# Fitting a minibinder to a VapC45 PIN-like domain

A tryptophan in a loop is the most distinctive residue of this site on the target, a VapC45 PIN-like domain-containing protein. The site also holds phenylalanines, valines and charged side chains of both signs.

The target's sequence is: MIFVDASVPRSVAAEIKKARSKTVWIGDVFPLDTKDTVWLAEAGRQGWLVITRDKKIRKRPGERRVITESGAGCFVLVYREDLKKSEIAEMILSFLEEMESLFERTPRPFIYTVTKNGDFKQYRL

The starting design is a helical minibinder of 65 residues: NEALERMDRRFRDFRERAYRYYDRVREQSPALGEAIFDRILRSLASFFIDIHFVLESLREAVERQ

Backbone model:
């Protein structure tokens, strides 16, 4: 299942859902004020492919520990803030097969950053 | 369809109330322990994710008409 957090617009998640029916946006299944530690723990337990823009997930020790303890696999999008919602959706859809392939091949926990050019870099936890 | 929209609103209201109730119980009963609250939260999340997909399937069936 693909899980899209609140840092990515709901309309973008809706576009992903057209290509992958097992896609949820965080606000459809959690209250929007749900702490990162809560939904990250569930994402790791259930084996969700997480798509997020929130760079703090890899930088803050508390969030890294939740990812490590839960076994979460996360893809952090790296793009400029001036991208339109349609352009964000196109970026994700362009690299979605690679995300799924990496998710299957990479032992969890992991964090990958993904650039607009399709450069995937694994962040060391 | 008006009936499906009503169901969606009621489901979202119920989910919000359930998570708010969980938050209140956790605040009022911290002695129960983190492992118990983690199990409860997991059950809530799985339940509402399953219902979300059921409602999406119903919406798709109606839209095919």
């Amino acid at each position: 299942m693909i899980f899209v957090d609140a840092s990515v617009p709901r309309s973008v998640a809706a576009e992903i859902k057209k290509a992958r029916s097992k896609t949820v946006w965080i606000g459809d299944v959690f209250p929007l004020d749900t702490k990162d530690t809560v939904w990250l723990a569930e994402a790791g337990r259930q084996g969700w492919l997480v798509i997020t823009r929130d760079k703090k997930i890899r930088k803050r020790p508390g969030e890294r520990r939740v990812i490590t303890e839960s076994g979460a696999g996360c893809f952090v999008l790296v793009y400029r803030e001036d991208l339109k919602k349609s352009e964000i959706a196109e970026m994700i859809l362009s690299f979605l097969e690679e995300m799924e392939s990496l998710f299957e091949r990479t032992p969890r926990p992991f964090i990958y950053t993904v650039t607009k050019n399709g450069d995937f870099k694994q962040y060391r936890l | 369809n008006e009936a499906l929209e009503r169901m969606d609103r009621r489901f979202r209201d119920f989910r919000e109330r359930a998570y708010r109730y969980y938050d209140r119980v956790r605040e009022q009963s911290p002695a129960l322990g983190e492992a118990i609250f983690d199990r409860i939260l997991r059950s809530l999340a799985s339940f509402f994710i399953d219902i979300h997909f059921v409602l999406e399937s119903l919406r798709e069936a109606v839209e095919r008409q």

All structures and outcomes here come from computer prediction, and none has been checked by experiment. Each round mutates the current lead, meaning the best design so far, and is judged against it. The starting design is the first lead, although it cannot be placed reliably on the target.

## Round 1: Ala45Gln and Ser46Leu

What would you expect from applying Ala45Gln and Ser46Leu to the binder's second helix? Expect weaker binding, probably.

Both mutations enlarge small side chains. Neither the starting design nor the variant has a dependable position on the target, so contacts cannot explain the decline. The starting design stays.

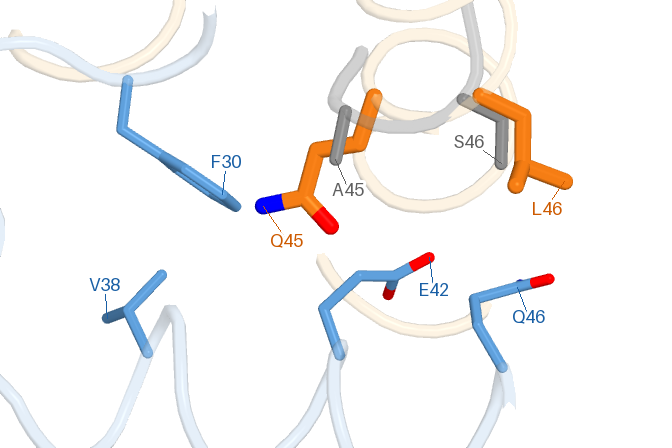
Ala45Gln and Ser46Leu, with old side chains in gray, new ones in orange, and target Phe30, Val38, Glu42 and Gln46 in blue. Only one of the repeated predictions is pictured each time, with dashes for its possible hydrogen bonds; a bond that most other predictions lack is treated as absent in the text.

## Round 2: Arg42Gln

Is Arg42Gln, in the second helix, an improvement over the current lead? Yes, a large predicted improvement.

The binder now takes up a well-defined position. Its Gln42 donates a hydrogen bond to the backbone of target Val38 and rests against target Val38 and Glu42. A neutral amide plausibly fits better than a long, positive arginine so close to target Arg45. The mutation is carried forward.

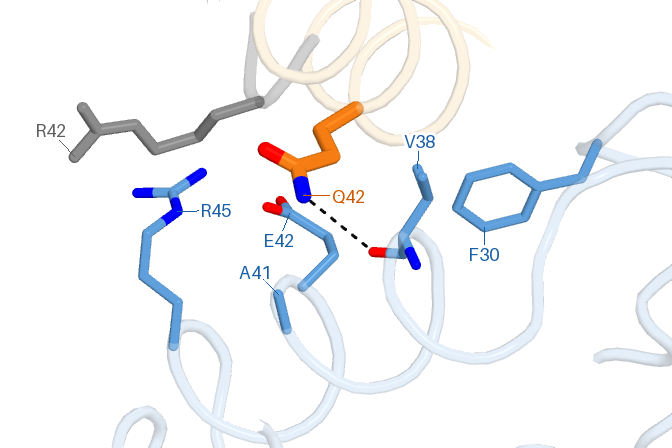
Arg42Gln beside target Phe30, Val38, Ala41, Glu42 and Arg45.

## Round 3: Tyr19Lys

Does Tyr19Lys, in the first helix, make the binder less effective? Yes, it is predicted to be far less effective.

Binder Tyr19 lies against target Val29, Phe30 and Pro31 and hydrogen-bonds to the Val29 backbone. With lysine, the binder has no reliable placement. A flexible, charged chain is probably a poor substitute for a ring on this nonpolar patch. Tyrosine stays.

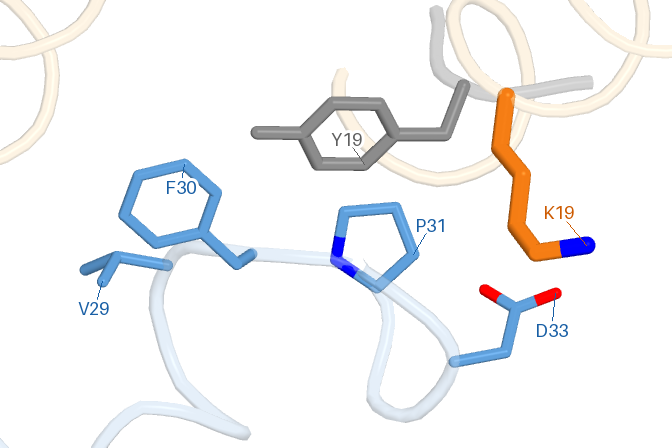
Tyr19Lys overlaid on the earlier design's pose, with target Val29, Phe30, Pro31 and Asp33.

## Round 4: Tyr19Arg

Suppose someone claims that Tyr19Arg makes a better binder. Do you agree? You should disagree, as predicted binding is much worse.

Arginine has a flat end group and can donate hydrogen bonds, yet the binder's position again becomes uncertain. Those features apparently cannot replace tyrosine's fit against target Val29, Phe30 and Pro31. The lead is unchanged.

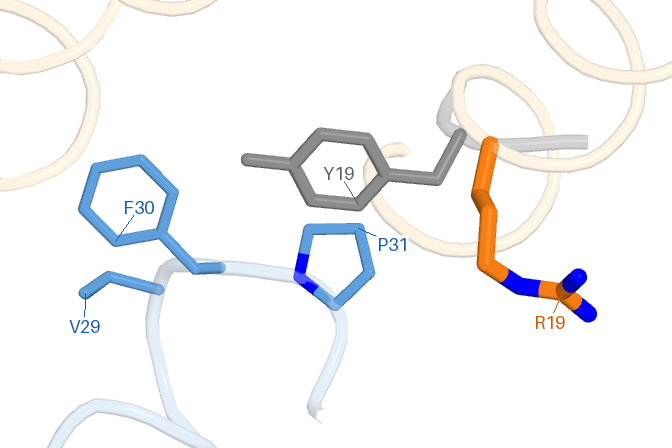
Tyr19Arg overlaid on the earlier design's pose, with target Val29, Phe30 and Pro31.

## Round 5: Tyr19Ile

Does the Tyr19Ile variant bind more tightly than the current lead? No, computed binding is far weaker.

Isoleucine is nonpolar, but it lacks the ring that covers the target patch and the hydroxyl that can reach its backbone. No trustworthy complex emerges, suggesting that hydrophobicity alone is not enough. The mutation is dropped.

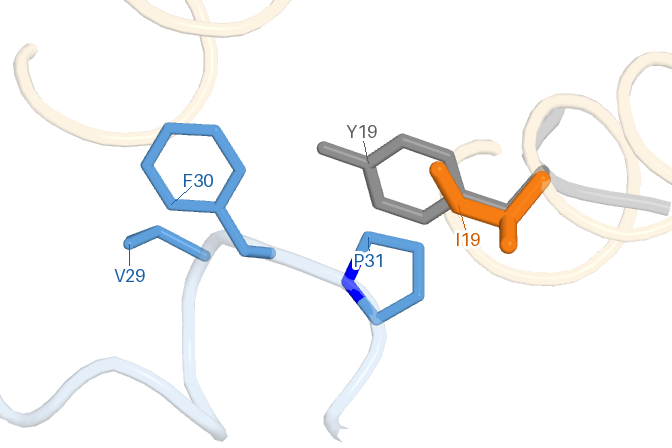
Tyr19Ile overlaid on the earlier design's pose, with target Val29, Phe30 and Pro31.

## Round 6: Ala45Gly

What would you expect from Ala45Gly in the second helix? Expect much stronger binding, according to the prediction.

Binder Ala45 presses on target Phe30, whereas glycine only grazes target Val29 and Phe30. The gains lie elsewhere: binder Phe48 meets target Val29, binder Ile49 reaches target Phe3, and binder Phe53 shifts from target Val24 to Thr23. Glycine usually costs helix stability, but removing the methyl group may let this helix settle closer. The variant becomes the current lead.

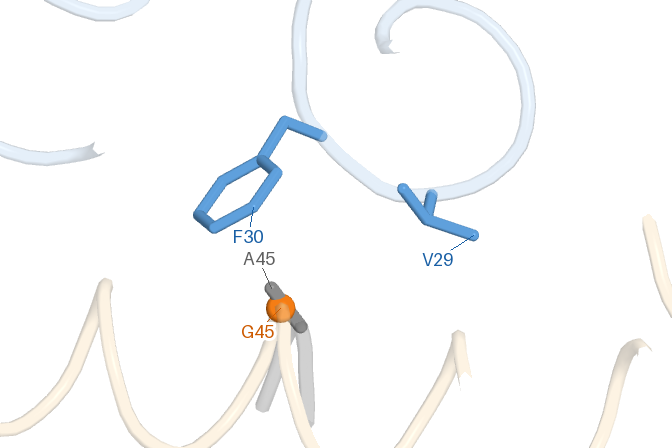
Ala45Gly beside target Val29 and Phe30.

## Round 7: Tyr19His and Glu34Ala

Is Tyr19His, paired with Glu34Ala in the second helix, an improvement? No, it is a predicted step backward.

Binder His19 still touches target Phe30 and Pro31 but loses both the packing and the hydrogen bond with Val29. Binder Ala34 cannot keep glutamate's salt bridge to target Lys35. Binder Arg15 and Ile49 also lose some packing, while Phe53 gains some. Either mutation could be responsible, and neither is kept.

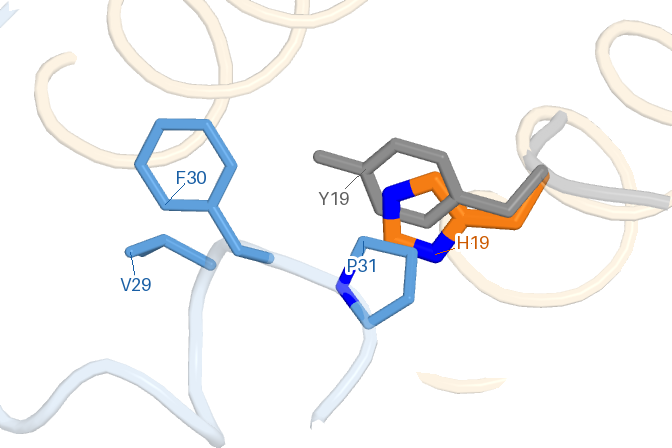
Tyr19His beside target Val29, Phe30 and Pro31.

## Round 8: Tyr19Trp

Does Tyr19Trp make the binder less effective? Yes, far less effective in the model.

Tryptophan keeps the packing against target Val29, Phe30 and Pro31, along with the backbone hydrogen bond, so its own contacts do not explain the drop. Elsewhere, binder Leu41 moves from target Val38 to Phe30 and Thr34, binder Arg15 leaves target Val29, and binder Gln42 loses a hydrogen bond to target Arg45. The larger ring may nudge the whole binder out of alignment. Tyrosine remains.

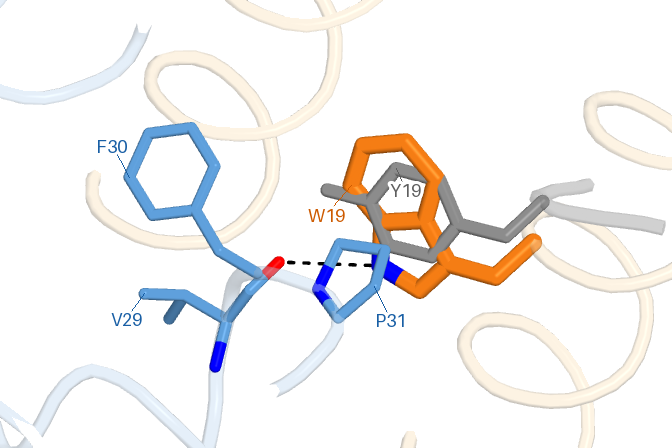
Tyr19Trp beside target Val29, Phe30 and Pro31.

## Round 9: Phe48Tyr

Would you agree that Phe48Tyr, in the second helix, makes a better binder? The prediction disagrees, giving much worse binding.

Binder Phe48 sits against target Val29. With one added hydroxyl, the binder can no longer be positioned with confidence. Perhaps that polar group lacks room or a partner beside the valine. Phenylalanine is retained.

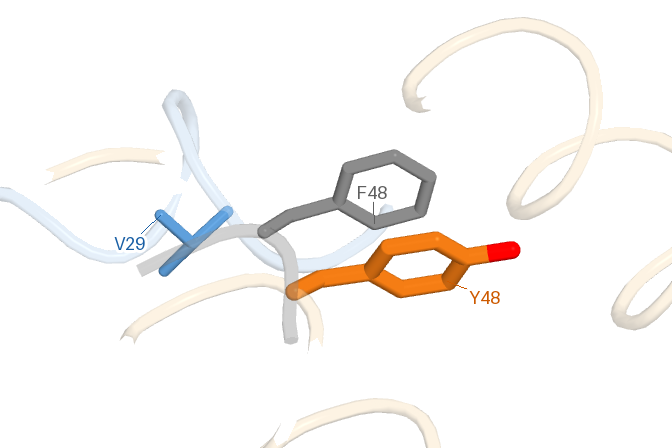
Phe48Tyr beside target Val29.

## Round 10: Phe11Tyr and Glu56Asp

With Phe11Tyr in the first helix and Glu56Asp in the second, does the binder hold more tightly? Yes, it is predicted to bind more tightly.

Binder Phe11 makes no lasting contact, but Tyr11 hydrogen-bonds to the backbone of target Asp28. Binder Asp56 preserves glutamate's salt bridge to target Lys17 with a shorter chain. Binder Phe53 regains target Val24, while binder Gln42 loses its hydrogen bond to target Arg45. The new hydroxyl is a plausible contributor, but neither mutation is tested alone. Both are carried forward.

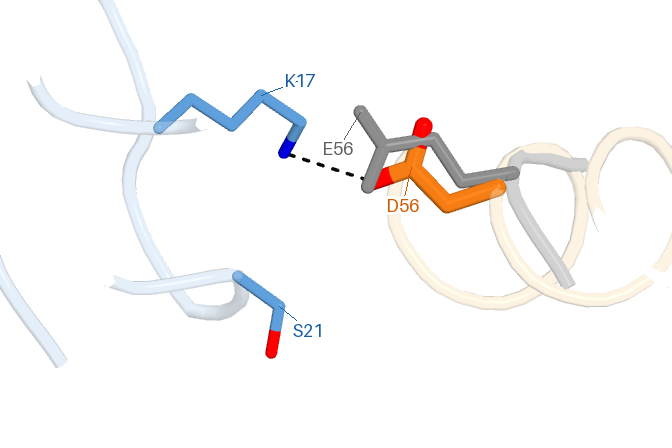
Glu56Asp beside target Lys17 and Ser21.

## Round 11: Arg15Lys and Tyr19Trp

What would you expect from Arg15Lys and Tyr19Trp together in the first helix? Expect weaker binding, most likely.

Binder Lys15 keeps arginine's hydrogen bond to the backbone of target Asp28 but gives up its packing against Asp28 and Val29. Binder Trp19 covers the usual patch without bonding to target Val29, and binder Tyr11 loses its hydrogen bond too. The first helix seems less well anchored, though the blame cannot be divided. The lead stands.

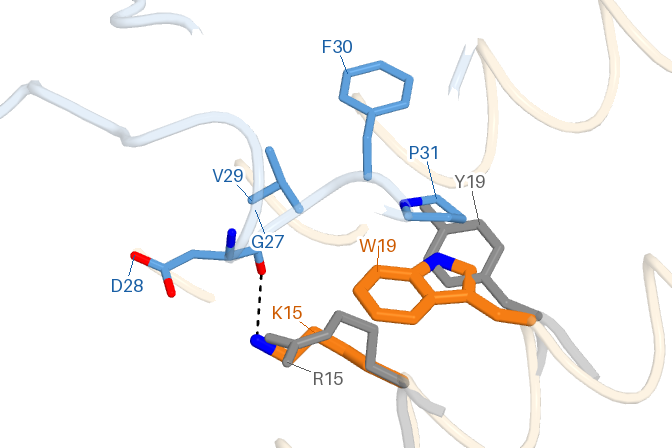
Tyr19Trp and Arg15Lys beside target Gly27, Asp28, Val29, Phe30 and Pro31.

## Round 12: Leu41Tyr and Gly45Leu

Do Leu41Tyr and Gly45Leu, both in the second helix, improve on the current lead? No, they are a large step backward in predicted binding.

Binder Tyr41 adds target Phe30 to leucine's contact with Val38. Where glycine only brushes the surface, binder Leu45 meets target Val29, Phe30, Glu42 and Trp48. Other contacts appear as well, but binder Tyr19 stops packing against target Val29, binder Glu34 loses target Lys35, and binder Asp38 leaves target Val38. The added bulk probably makes local contacts at the expense of the overall fit. Both mutations are discarded.

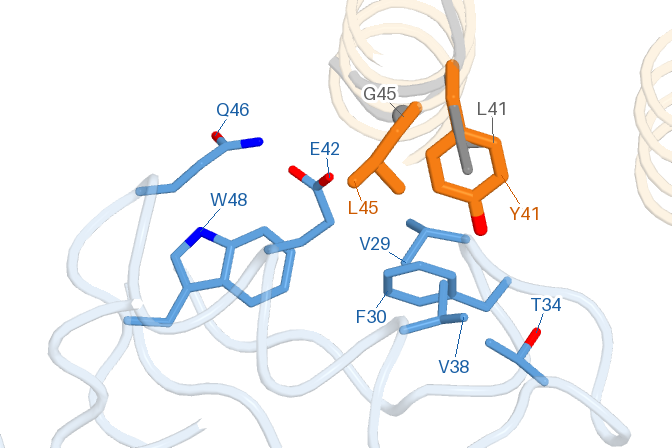
Leu41Tyr and Gly45Leu, with the old binder overlaid on the new pose, near target Val29, Phe30, Val38, Glu42 and Trp48.

## Round 13: Glu60Asp

Does Glu60Asp make the binder less effective? No, it is predicted to be about equally effective.

This position lies late in the second helix, and neither acid engages the target steadily. Shortening the side chain while keeping its charge presumably leaves the interface alone. The lead keeps glutamate.

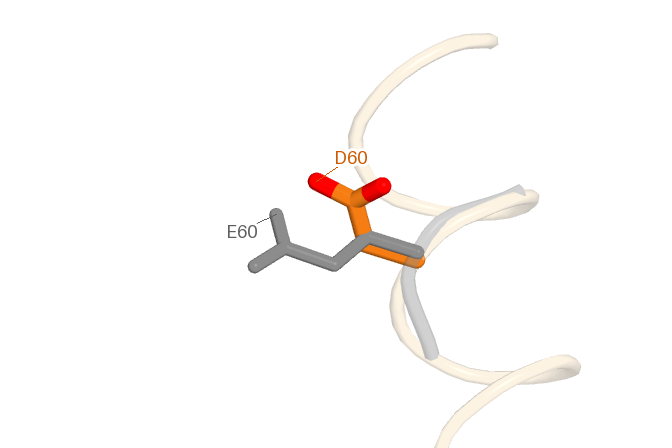
Glu60Asp, with no target residue close enough to draw.

## Round 14: Ile49Val

Suppose Ile49Val, in the second helix, is said to make a better binder. Do you agree? You should disagree, as computed binding is about equal.

Binder Ile49 nestles among target Met1, Val24, Val29 and Trp48. Valine loses Met1 but holds the rest, while binder Ser46 gains packing against target Glu42, Gln46 and Trp48. This nonpolar cluster appears to accept either branched side chain. Isoleucine stays.

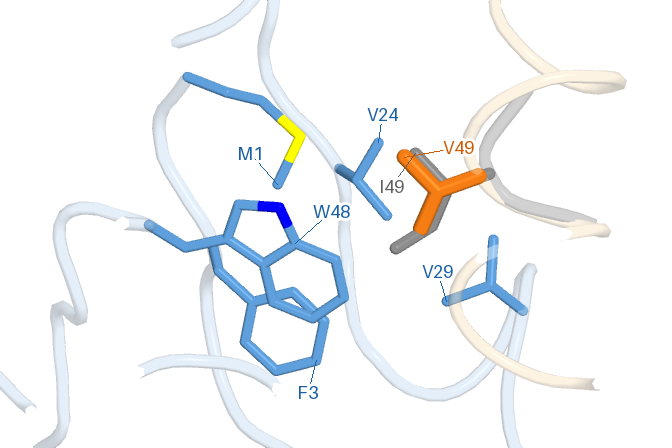
Ile49Val beside target Met1, Phe3, Val24, Val29 and Trp48.

## Round 15: Ala3Leu

Does the Ala3Leu variant bind more tightly? No, predicted binding is essentially unchanged.

Near the start of the first helix, neither alanine nor leucine has a consistent partner on the target, so the extra nonpolar surface likely has nothing to cover. The mutation is not adopted.

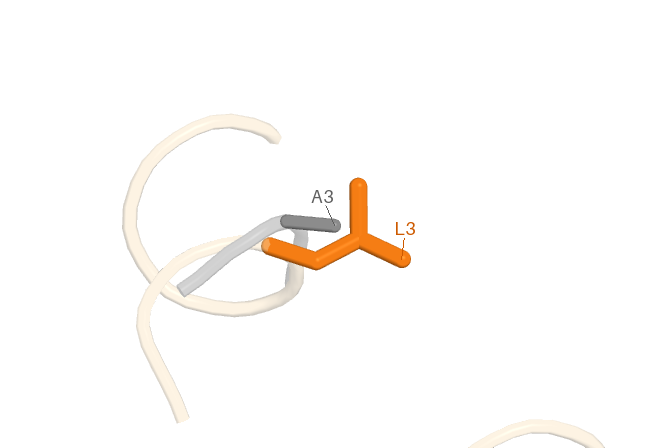
Ala3Leu, with no target residue close enough to draw.

## Round 16: Tyr19Trp and Ile49Val

What would you expect from combining Tyr19Trp with Ile49Val? Expect far weaker binding, probably.

These mutations alter the binder's contacts with both the target's Phe30 patch and its Trp48 cluster, and no dependable arrangement results. Since valine alone changes little and tryptophan alone does badly in an earlier lead, tryptophan is the likelier cause. The current lead remains.

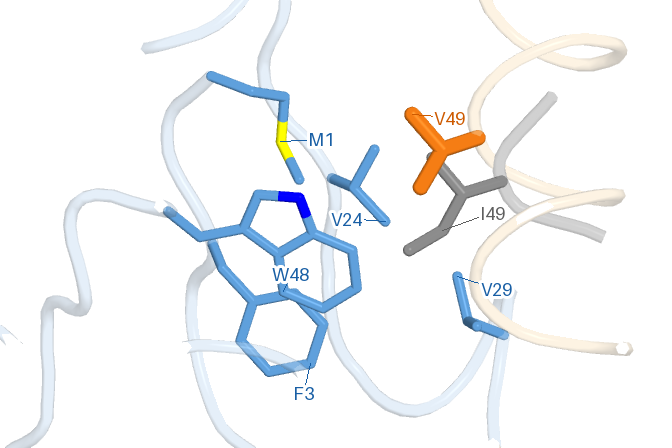
Ile49Val with target Met1, Phe3, Val24, Val29 and Trp48.

## Round 17: Glu5Asp and Arg15Lys

Are Glu5Asp and Arg15Lys, both in the first helix, an improvement? No, the prediction puts them on par with the current lead.

Binder position 5 has no regular target contact with either acid. Binder Lys15 lies against target Asp28 and Val29, as arginine does, but lacks the hydrogen bond to the Asp28 backbone. That bond appears dispensable here, which also points toward tryptophan as the trouble in round 11. Neither mutation is kept.

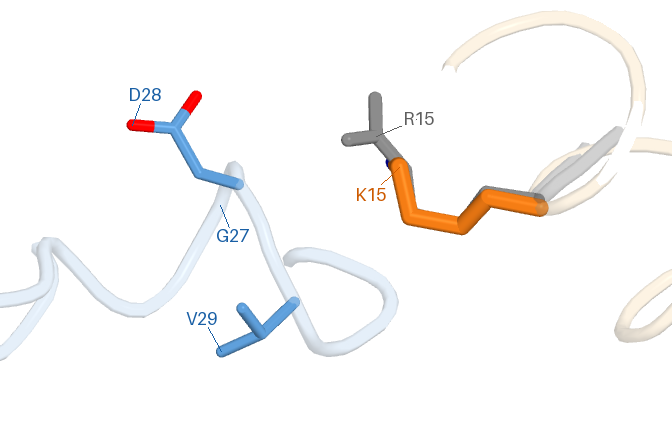
Arg15Lys beside target Gly27, Asp28 and Val29.

## Round 18: Tyr19Leu

Does Tyr19Leu make the binder less effective? Yes, modelled binding is far weaker.

Binder Leu19 touches only target Pro31, giving up Val29, Phe30 and the backbone hydrogen bond. Like isoleucine, it seems too short to span the patch, and its side chain has no hydrogen bond donor. Tyrosine stays.

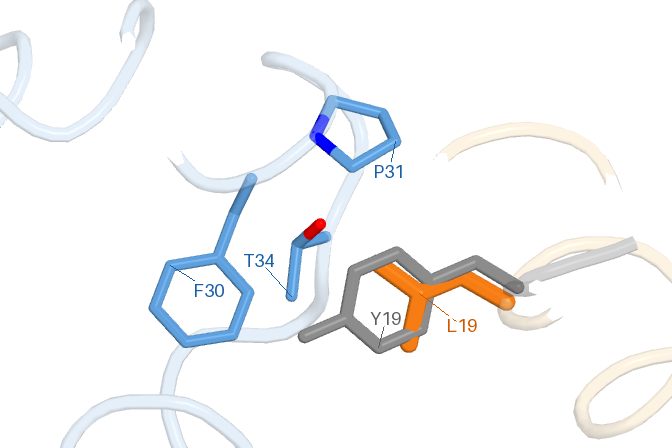
Tyr19Leu, with the old binder overlaid on the new pose, near target Phe30, Pro31 and Thr34.

## What this target wants from a binder

The best design is the lead from round 10, which carries Phe11Tyr, Arg42Gln, Ala45Gly and Glu56Asp. It has a confidently modelled interface and is predicted to bind far better than the start.

Its sequence is: NEALERMDRRYRDFRERAYRYYDRVREQSPALGEAIFDRILQSLGSFFIDIHFVLDSLREAVERQ

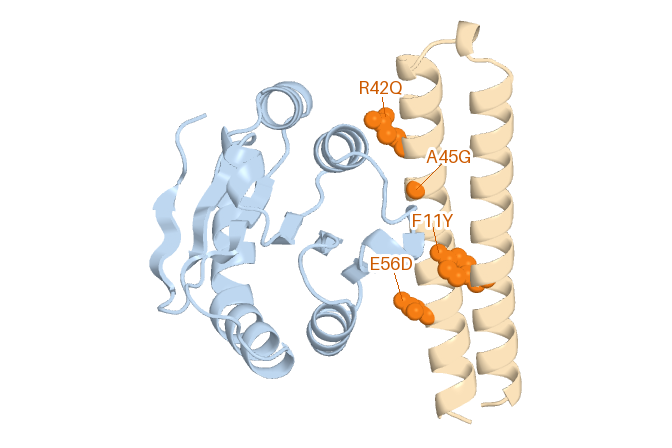
The whole final complex, with the target in pale blue, the binder in pale orange, and side chains that differ from the start as orange spheres.

On the binder's first helix, the predictions favor tyrosine at position 19, where it covers target Val29, Phe30 and Pro31 and bonds to the backbone. Every replacement tried fares worse, whether charged, aliphatic or aromatic. Binder Tyr11 and Arg15 add hydrogen bonds to the backbone of target Asp28, although lysine appears tolerable at 15.

In the middle of the second helix, the predictions favor neutral glutamine at 42 and glycine at 45, the two large gains. Beyond them, binder Phe48, Ile49, His52 and Phe53 cover the mostly nonpolar surface around target Met1, Val24, Val29 and Trp48, with valine also acceptable at 49. Complementary charges flank this core: binder Glu34 and Asp38 pair with target Lys35, binder Asp56 with target Lys17, and binder Arg39 with target Glu42, despite the like charge of target Arg45 nearby.

The predictions argue against replacing binder Tyr19, placing arginine at 42, adding a hydroxyl at 48, or enlarging 41 and 45 together. The mutations tried away from the interface, at 3, 5 and 60, offer no computed gain. Overall, the predictions favor side chains sized to let both helices sit closely on the target, even where bulkier ones would touch more of it.